# Shaping a nanobody against a Sel1 repeat protein

The target is a Sel1 repeat family protein from Litoribrevibacter, possibly a single domain of it. The binding site is a mostly helical surface that mixes aromatic, charged and polar side chains.

Target sequence: MRLFQFCADRGHVLASSVYGHILLFRGVSPWDKKQGVDYLSYAAEQGDAKAAYQMSELISEETFGLQGDEGRIFGYLLMAAKADHLLAQQKLLALVESGSVHRLADMNSTDKAFIKQLQSRHC

Starting nanobody: QVQLVESGGGLVQAGDSLRLSCAASGRTSSIRGMAWFRQAPGKEREFVAAITVIVGSTYYADSVRGRFTISKDNAKNTVNLRMNSLKSEDTAIYYCAASVRINFSLIPRPEFYDYWGQGTQVTVSS

Here is the predicted structure of the unmutated complex.
Amino acid sequence: MRLFQFCADRGHVLASSVYGHILLFRGVSPWDKKQGVDYLSYAAEQGDAKAAYQMSELISEETFGLQGDEGRIFGYLLMAAKADHLLAQQKLLALVESGSVHRLADMNSTDKAFIKQLQSRHC
Amino acid sequence: QVQLVESGGGLVQAGDSLRLSCAASGRTSSIRGMAWFRQAPGKEREFVAAITVIVGSTYYADSVRGRFTISKDNAKNTVNLRMNSLKSEDTAIYYCAASVRINFSLIPRPEFYDYWGQGTQVTVSS
């Protein structure tokens, strides 16, 4: 625990993802769980695919005080999918097919192209 | 690089409500969390509440839990503290603080915060 915290507090992405997970699922206080989410969000921003996918799940489940927000869920799934997270890619496509994501029109051209390419991978 | 300006302080009676606002300006894109601290005469600066920018996680000191609510308006770069059921022991200068740091375990500690406002006085009379 202390070594992961030490590295996470210095910006190590994998350590932030691991320490965040430890706090979230093995922490006993509401503080630990909220801090866990904050460390996971940092790791996700720095490109950690597992952290980004975990954030999308936490928001979907509205756990630990998080509110369900389709835009945030979509954003985290996109981060994970771009980092080659396969389950995130599948869930992202399901959201696009359902038409329930209001932010598709607001996406930049690079992200739209990525989604089109992902859609062509039906095999 | 970041300036913080508090507003909304004043004199109120016990049981009243008050809303503090903190406007951030300058290079605000790096801010990861904002908080309120308070300092009563003769006492050390005390953590009140914090909110993280990306997740919106809220943290409260035990002495204000259930009475105070911290919230943020990302469009206006403002953080608000709604204070309900005010008590005389809430009398203090309230300081807004902002952090660019990632050591989230230190959120209730003054050392986590890089920028501080000048403070706004809140006085609660009986």

Residues are numbered sequentially along each chain, without an antibody numbering scheme. The nanobody's CDR2 lies against target K34, D38 and E45, while CDR3 reaches target D9, W31, Y39 and Y42. All structures and binding effects here come from computation, and none is measured. Each mutant is compared with the parent, meaning the best design up to that point.

## The loops facing target D38, Y42 and E45

Binder I102 in CDR3 rests against target D9, G11 and Y42, so what happens when I102V shortens it by one carbon? Predicted binding is stronger, and this mutant becomes the parent. V102 keeps only the Y42 contact, which suggests that the longer reach is unnecessary.

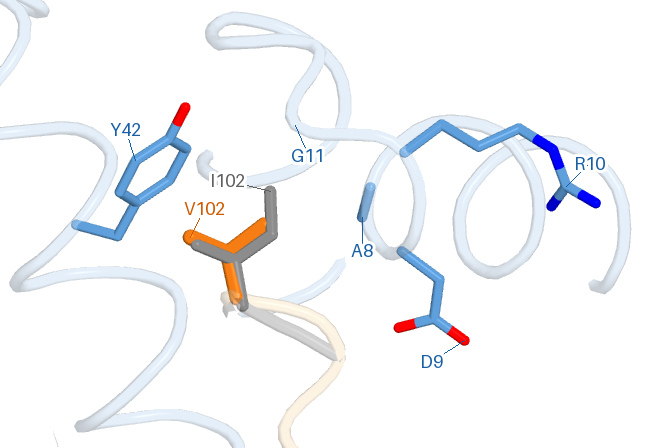
I102V beside target D9, G11 and Y42, with the old side chain gray, the new one orange and target residues blue. These views use one predicted model apiece and draw its polar contacts as dashes; a bond that most other predictions lack is treated as absent in the text.

In CDR2, binder I54 touches target E45 and makes a backbone hydrogen bond to target R72. Does moving its branch point with I54L matter? The score is essentially unchanged, and the parent stays. Leucine still meets E45 but lacks the R72 bond, which may therefore contribute little.

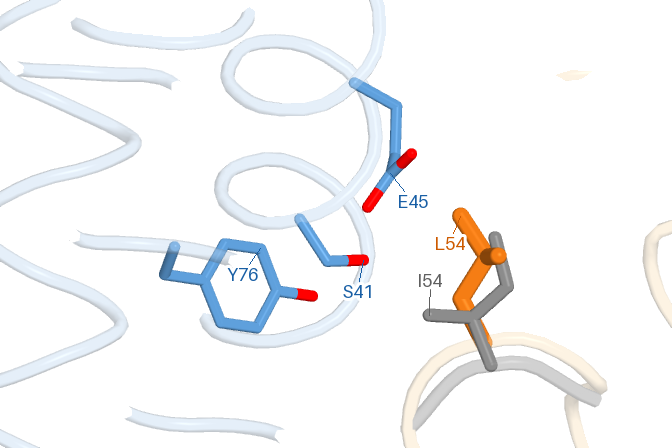
I54L with target S41, E45 and Y76.

Binder F104 lies against target D38 and Y39, with backbone hydrogen bonds to Q35 and Y39. Binder S105 bonds to target D9 and Y39, and binder I107 grazes D38. How do F104L, S105R and I107T fare together? Predicted binding is far weaker, and the mutant is dropped. It has no reliable placement on the target. Losing the ring or crowding position 105 could be responsible, but the effects cannot be separated.

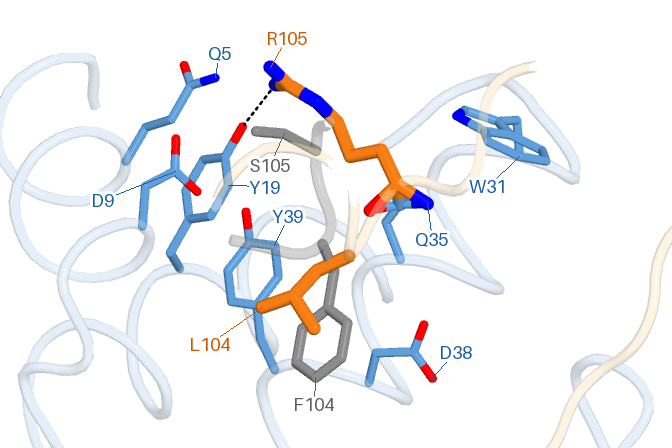
S105R and F104L with target D9, Q35, D38 and Y39.

Binder V55 contacts target V37 and L66. Binder Y59 lies along target W31, K34 and Q35, hydrogen bonding to D38 and to the backbone of K34 and Q35. What comes of enlarging both with V55H and Y59W? The pair is expected to hurt greatly and is discarded. The bound arrangement becomes uncertain. Histidine may be too bulky, and tryptophan lacks tyrosine's hydroxyl, so either could be at fault.

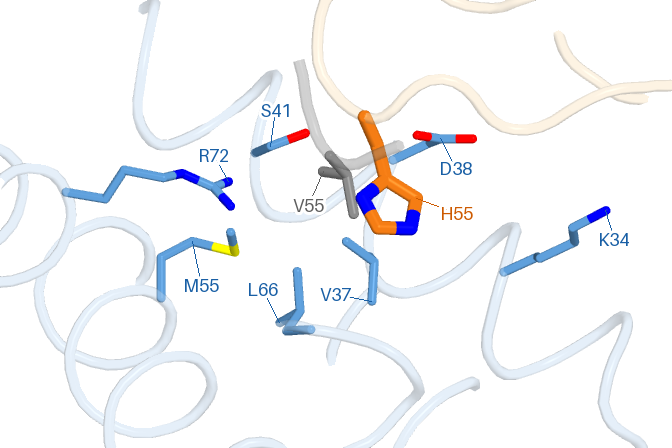
V55H among target V37, D38, L66 and R72.

Binder S57 hydrogen bonds to target D38. What if S57A removes its hydroxyl? This is computed to be highly unfavorable, so serine stays. No trustworthy complex emerges, which suggests that the bond to the D38 carboxylate helps anchor CDR2.

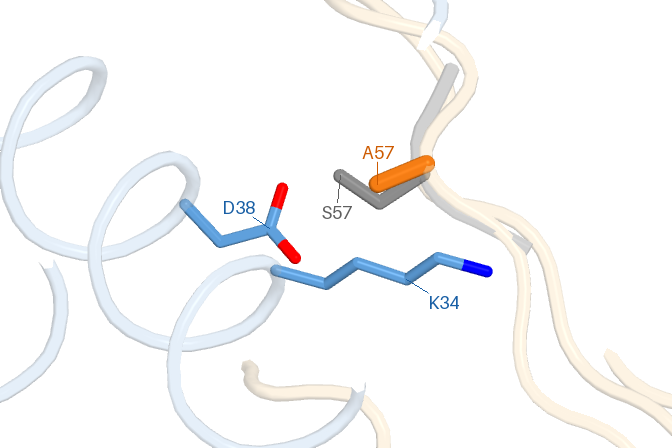
S57A laid onto the parent's pose, near target K34 and D38.

How does a mutant with I54L, V102I and F104P compare? In the parent, binder I54 meets target E45 and R72, binder V102 meets Y42, and binder F104 meets Q35, D38 and Y39. The mutant is inferior by the score and is set aside. The nanobody shifts, with L54 against target R72 and I102 only skimming the surface. New contacts form, but CDR2 loses its hydrogen bonds to target K34. P104 keeps its packing without the backbone bonds, plausibly because proline has no amide hydrogen, though the other replacements may share the blame.

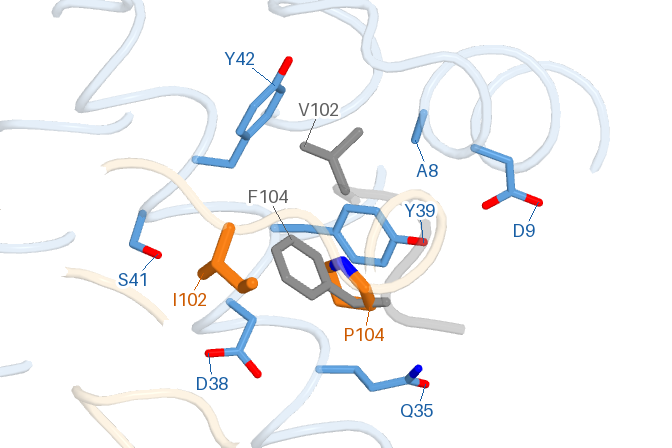
F104P and V102I with target Q35, D38, Y39 and Y42.

## Around target D9, W31 and Y39

The backbone of binder T58 bonds to target K34, while binder N103 and P108 touch target D9 and W31 respectively. What do T58Q, N103P and P108F do? They are predicted to diminish binding sharply and are not kept. Each position retains its contact, and binder S105 gains a bond to target Y39, so the contacts do not explain the result. Adding one proline and removing another might strain CDR3.

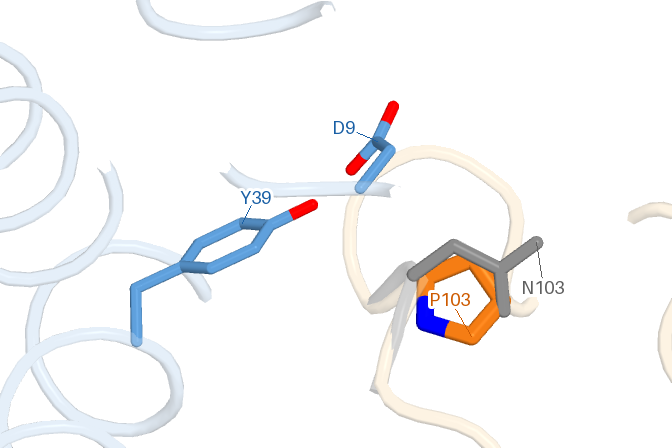
N103P beside target D9 and Y39.

Binder S105 bonds to target D9 and, through its backbone, to Y39. How does another polar residue fare in S105N? Predicted binding is weaker, and the parent stands. Asparagine makes its own bond to Y39 but loses the original ones, perhaps because it is too long for the same geometry.

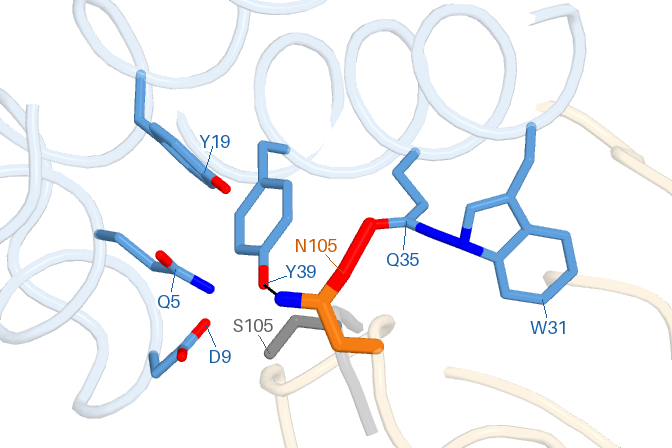
S105N with target Q5, D9 and Y39.

## CDR2 beside target V37 and S41

Binder I54 contacts target E45 and R72, and binder V55 contacts target V37 and L66. What happens when I54L is paired with V55A? The pair is predicted to boost binding, and both replacements enter the parent. L54 rests on target S41 and E45, while A55 only brushes its surroundings. Since I54L alone is neutral, alanine makes the difference, at least beside leucine. A smaller side chain may let the loop settle more comfortably.

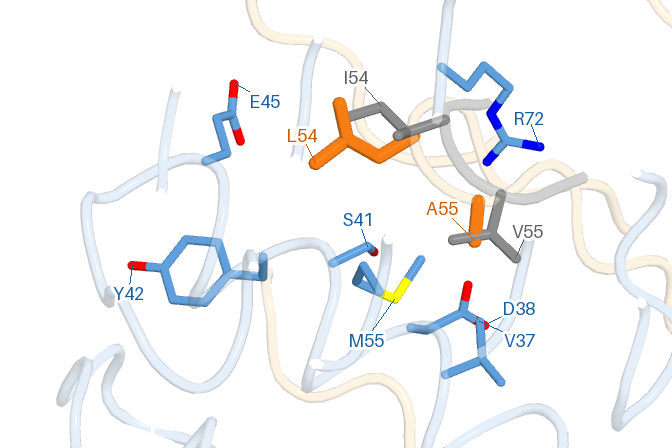
V55A and I54L with target V37, S41, E45 and R72.

## CDR1 and CDR3

Binder M34 in CDR1 has no persistent contact with the target. Does M34F change anything? Predicted binding is about the same, and methionine stays. Phenylalanine does not engage the target either, which probably explains the indifference.

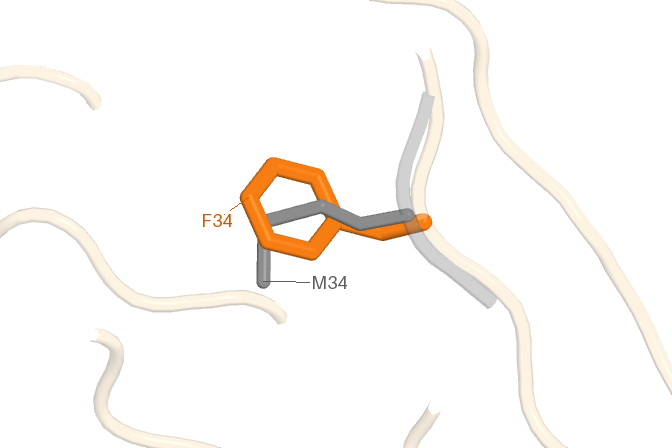
M34F, with no target residue near enough to draw.

In this parent, binder S105 bonds to target Y39 through its backbone. What follows from changing the side chain with S105I? The mutant is far inferior by the score and is dropped. It cannot be placed with confidence. Together with the asparagine result, this suggests that the position has little room for anything larger than serine.

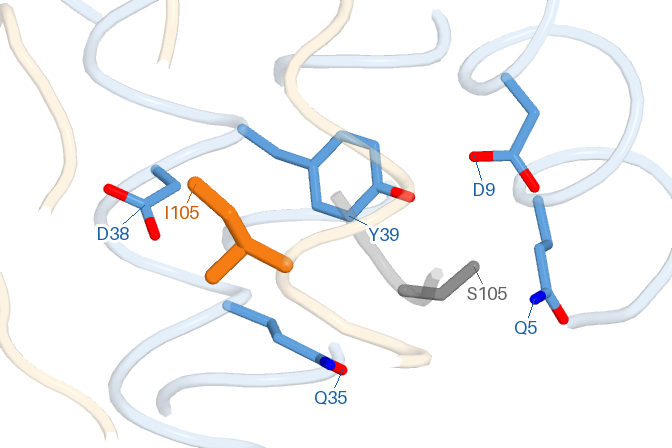
S105I laid onto the parent's pose, near target Q5, D9 and Y39.

Binder R32 leans on target Y42, while binder M34 remains out of steady contact. What is the effect of R32L with M34F? It is computed to be roughly neutral, and the parent is retained. Neither new residue holds on to the target, but binder L54 now reaches Y42 and may compensate.

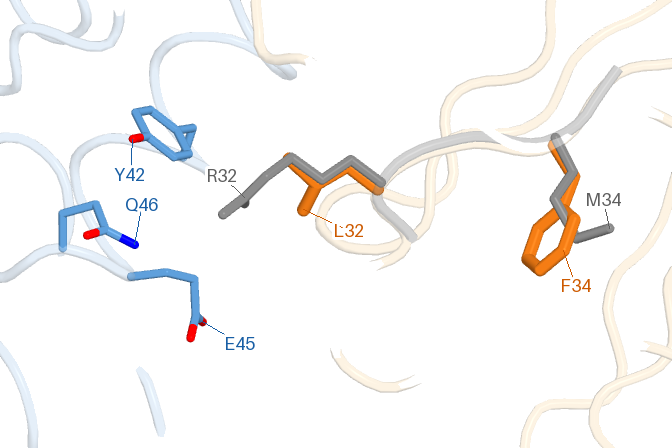
R32L and M34F with target Y42, E45 and Q46.

Binder S57 bonds to target D38, binder V102 touches Y42, and binder F104 now spans Q35, D38, Y39 and Y42. How do the larger side chains of S57K, V102I and F104W fare? Predicted binding is much weaker, and none is kept. The complex has no dependable geometry. Losing the serine hydroxyl could be enough, given S57A, although added bulk may contribute.

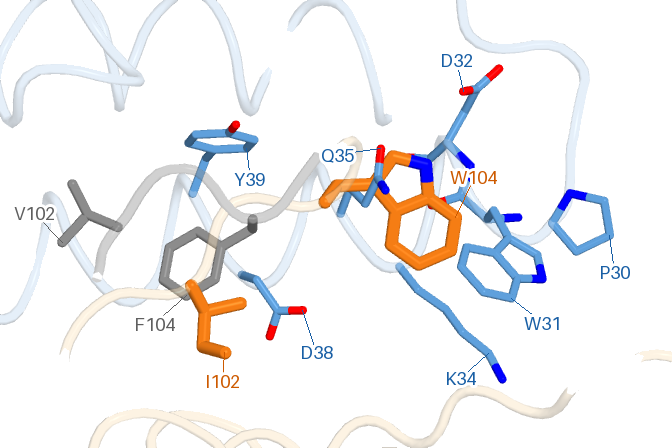
F104W and V102I laid onto the parent's pose, near target W31, Q35, D38 and Y39.

What about R32L, L106A and P108N, given that binder R32 touches target Y42, binder L106 has no lasting contact, and binder P108 touches target W31? This mutant is superior by the score and becomes the parent. N108 stays against W31, while L32 and A106 make no steady contact. Target Y42 gains binder L54 and loses F104 as a partner, and binder S105 adds a hydrogen bond to target Q5. The benefit may come from loop adjustment, but no single replacement can be credited.

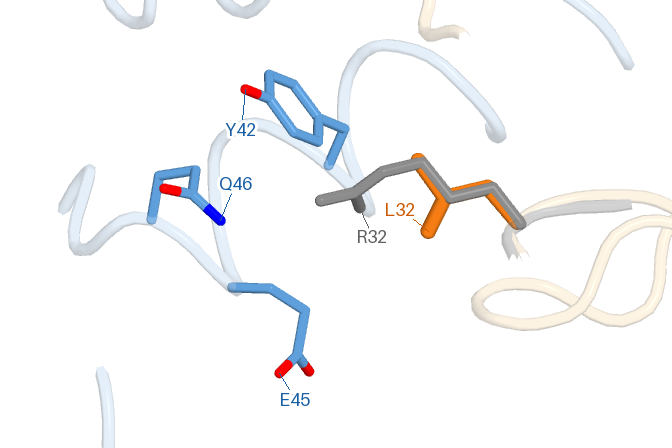
R32L with target Y42, E45 and Q46.

## Along the helix bearing target D38

Binder A55 lightly touches target V37, D38, S41, L66 and R72. What does the longer, polar side chain of A55Q bring? It is expected to hurt considerably, so alanine stays. Glutamine lies against V37 and hydrogen bonds to R72, and further contacts appear elsewhere, so contacts alone do not explain the loss. Fitting a large polar group here may cost more than it returns.

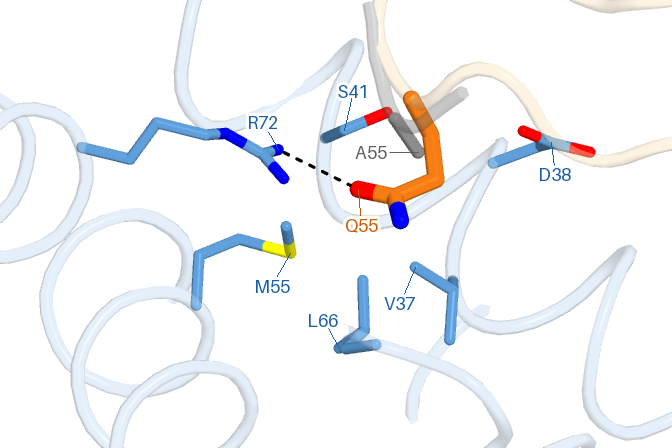
A55Q among target V37, D38, S41, L66 and R72.

Binder Y59 still touches target W31 and bonds to K34, Q35 and D38. How does an aliphatic side chain compare in Y59I? The replacement is computed to be unfavorable and is not adopted. Isoleucine keeps only the W31 contact. Despite some new packing elsewhere, CDR3 also loses contacts with target D9, W31 and Q35, so tyrosine probably helps seat both loops.

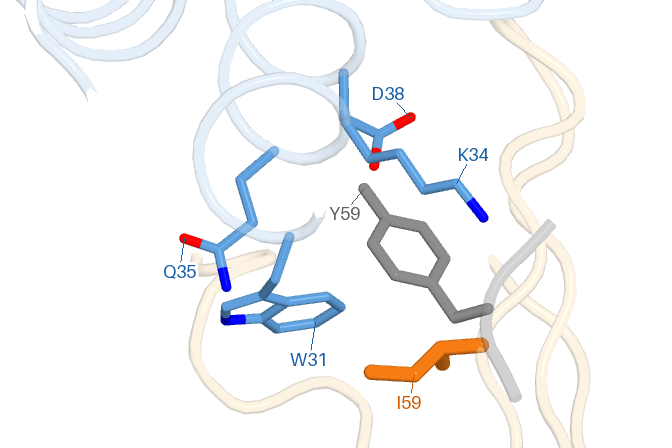
Y59I with target W31, K34, Q35 and D38.

Binder F104 engages target Q35, D38 and Y39, binder I107 skims W31 and Q35, and binder N108 rests on W31. What results from F104G, I107R and N108A? They are predicted to diminish binding greatly, and the parent stays. No convincing bound arrangement appears. Glycine removes the ring and may loosen the loop, but its effect is not isolated.

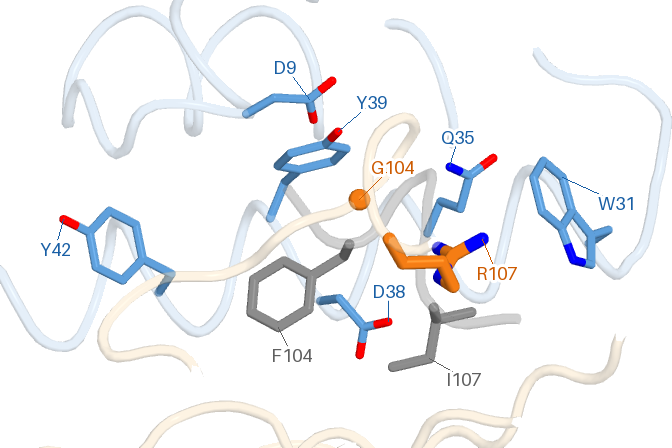
F104G and I107R with target W31, Q35, D38 and Y39.

## The interface as a whole

The best design carries R32L, I54L, V55A, I102V, L106A and P108N. Its predicted binding is far stronger than that of the starting nanobody, with moderate confidence in the modelled interface.

Final sequence: QVQLVESGGGLVQAGDSLRLSCAASGRTSSILGMAWFRQAPGKEREFVAAITVLAGSTYYADSVRGRFTISKDNAKNTVNLRMNSLKSEDTAIYYCAASVRVNFSAINRPEFYDYWGQGTQVTVSS

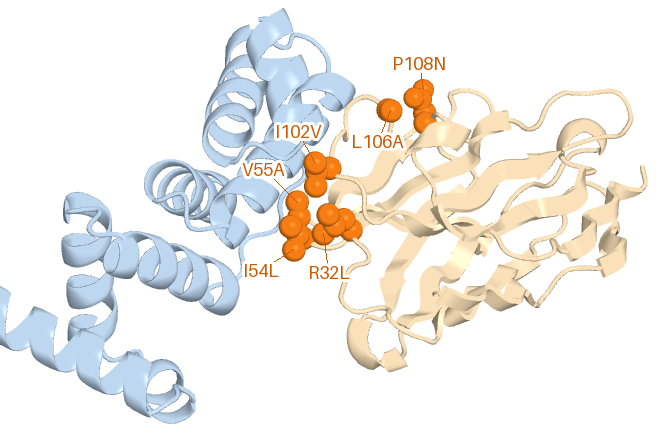
The final complex, with the target pale blue, the binder pale orange and side chains that differ from the start as orange spheres.

The predictions favor a binder that surrounds target D38 with hydroxyl groups from T52, S57 and Y59. Single replacements support serine at 57 and tyrosine at 59, whose ring also lies along target W31, K34 and Q35. In CDR3, they favor small, polar S105 facing target Q5, D9 and Y39. Binder F104 appears worth keeping against target D38 and Y39, although it is only ever replaced alongside other residues.

Around this core, the favored binder has alanine at 55 and valine at 102, with leucine at 54 covering target S41, Y42 and E45. Binder positions 32 and 34 tolerate the replacements tried. The predictions argue against enlarging positions 55 or 105, removing the hydroxyls that meet target D38 and, less certainly, introducing proline at 103 or 104.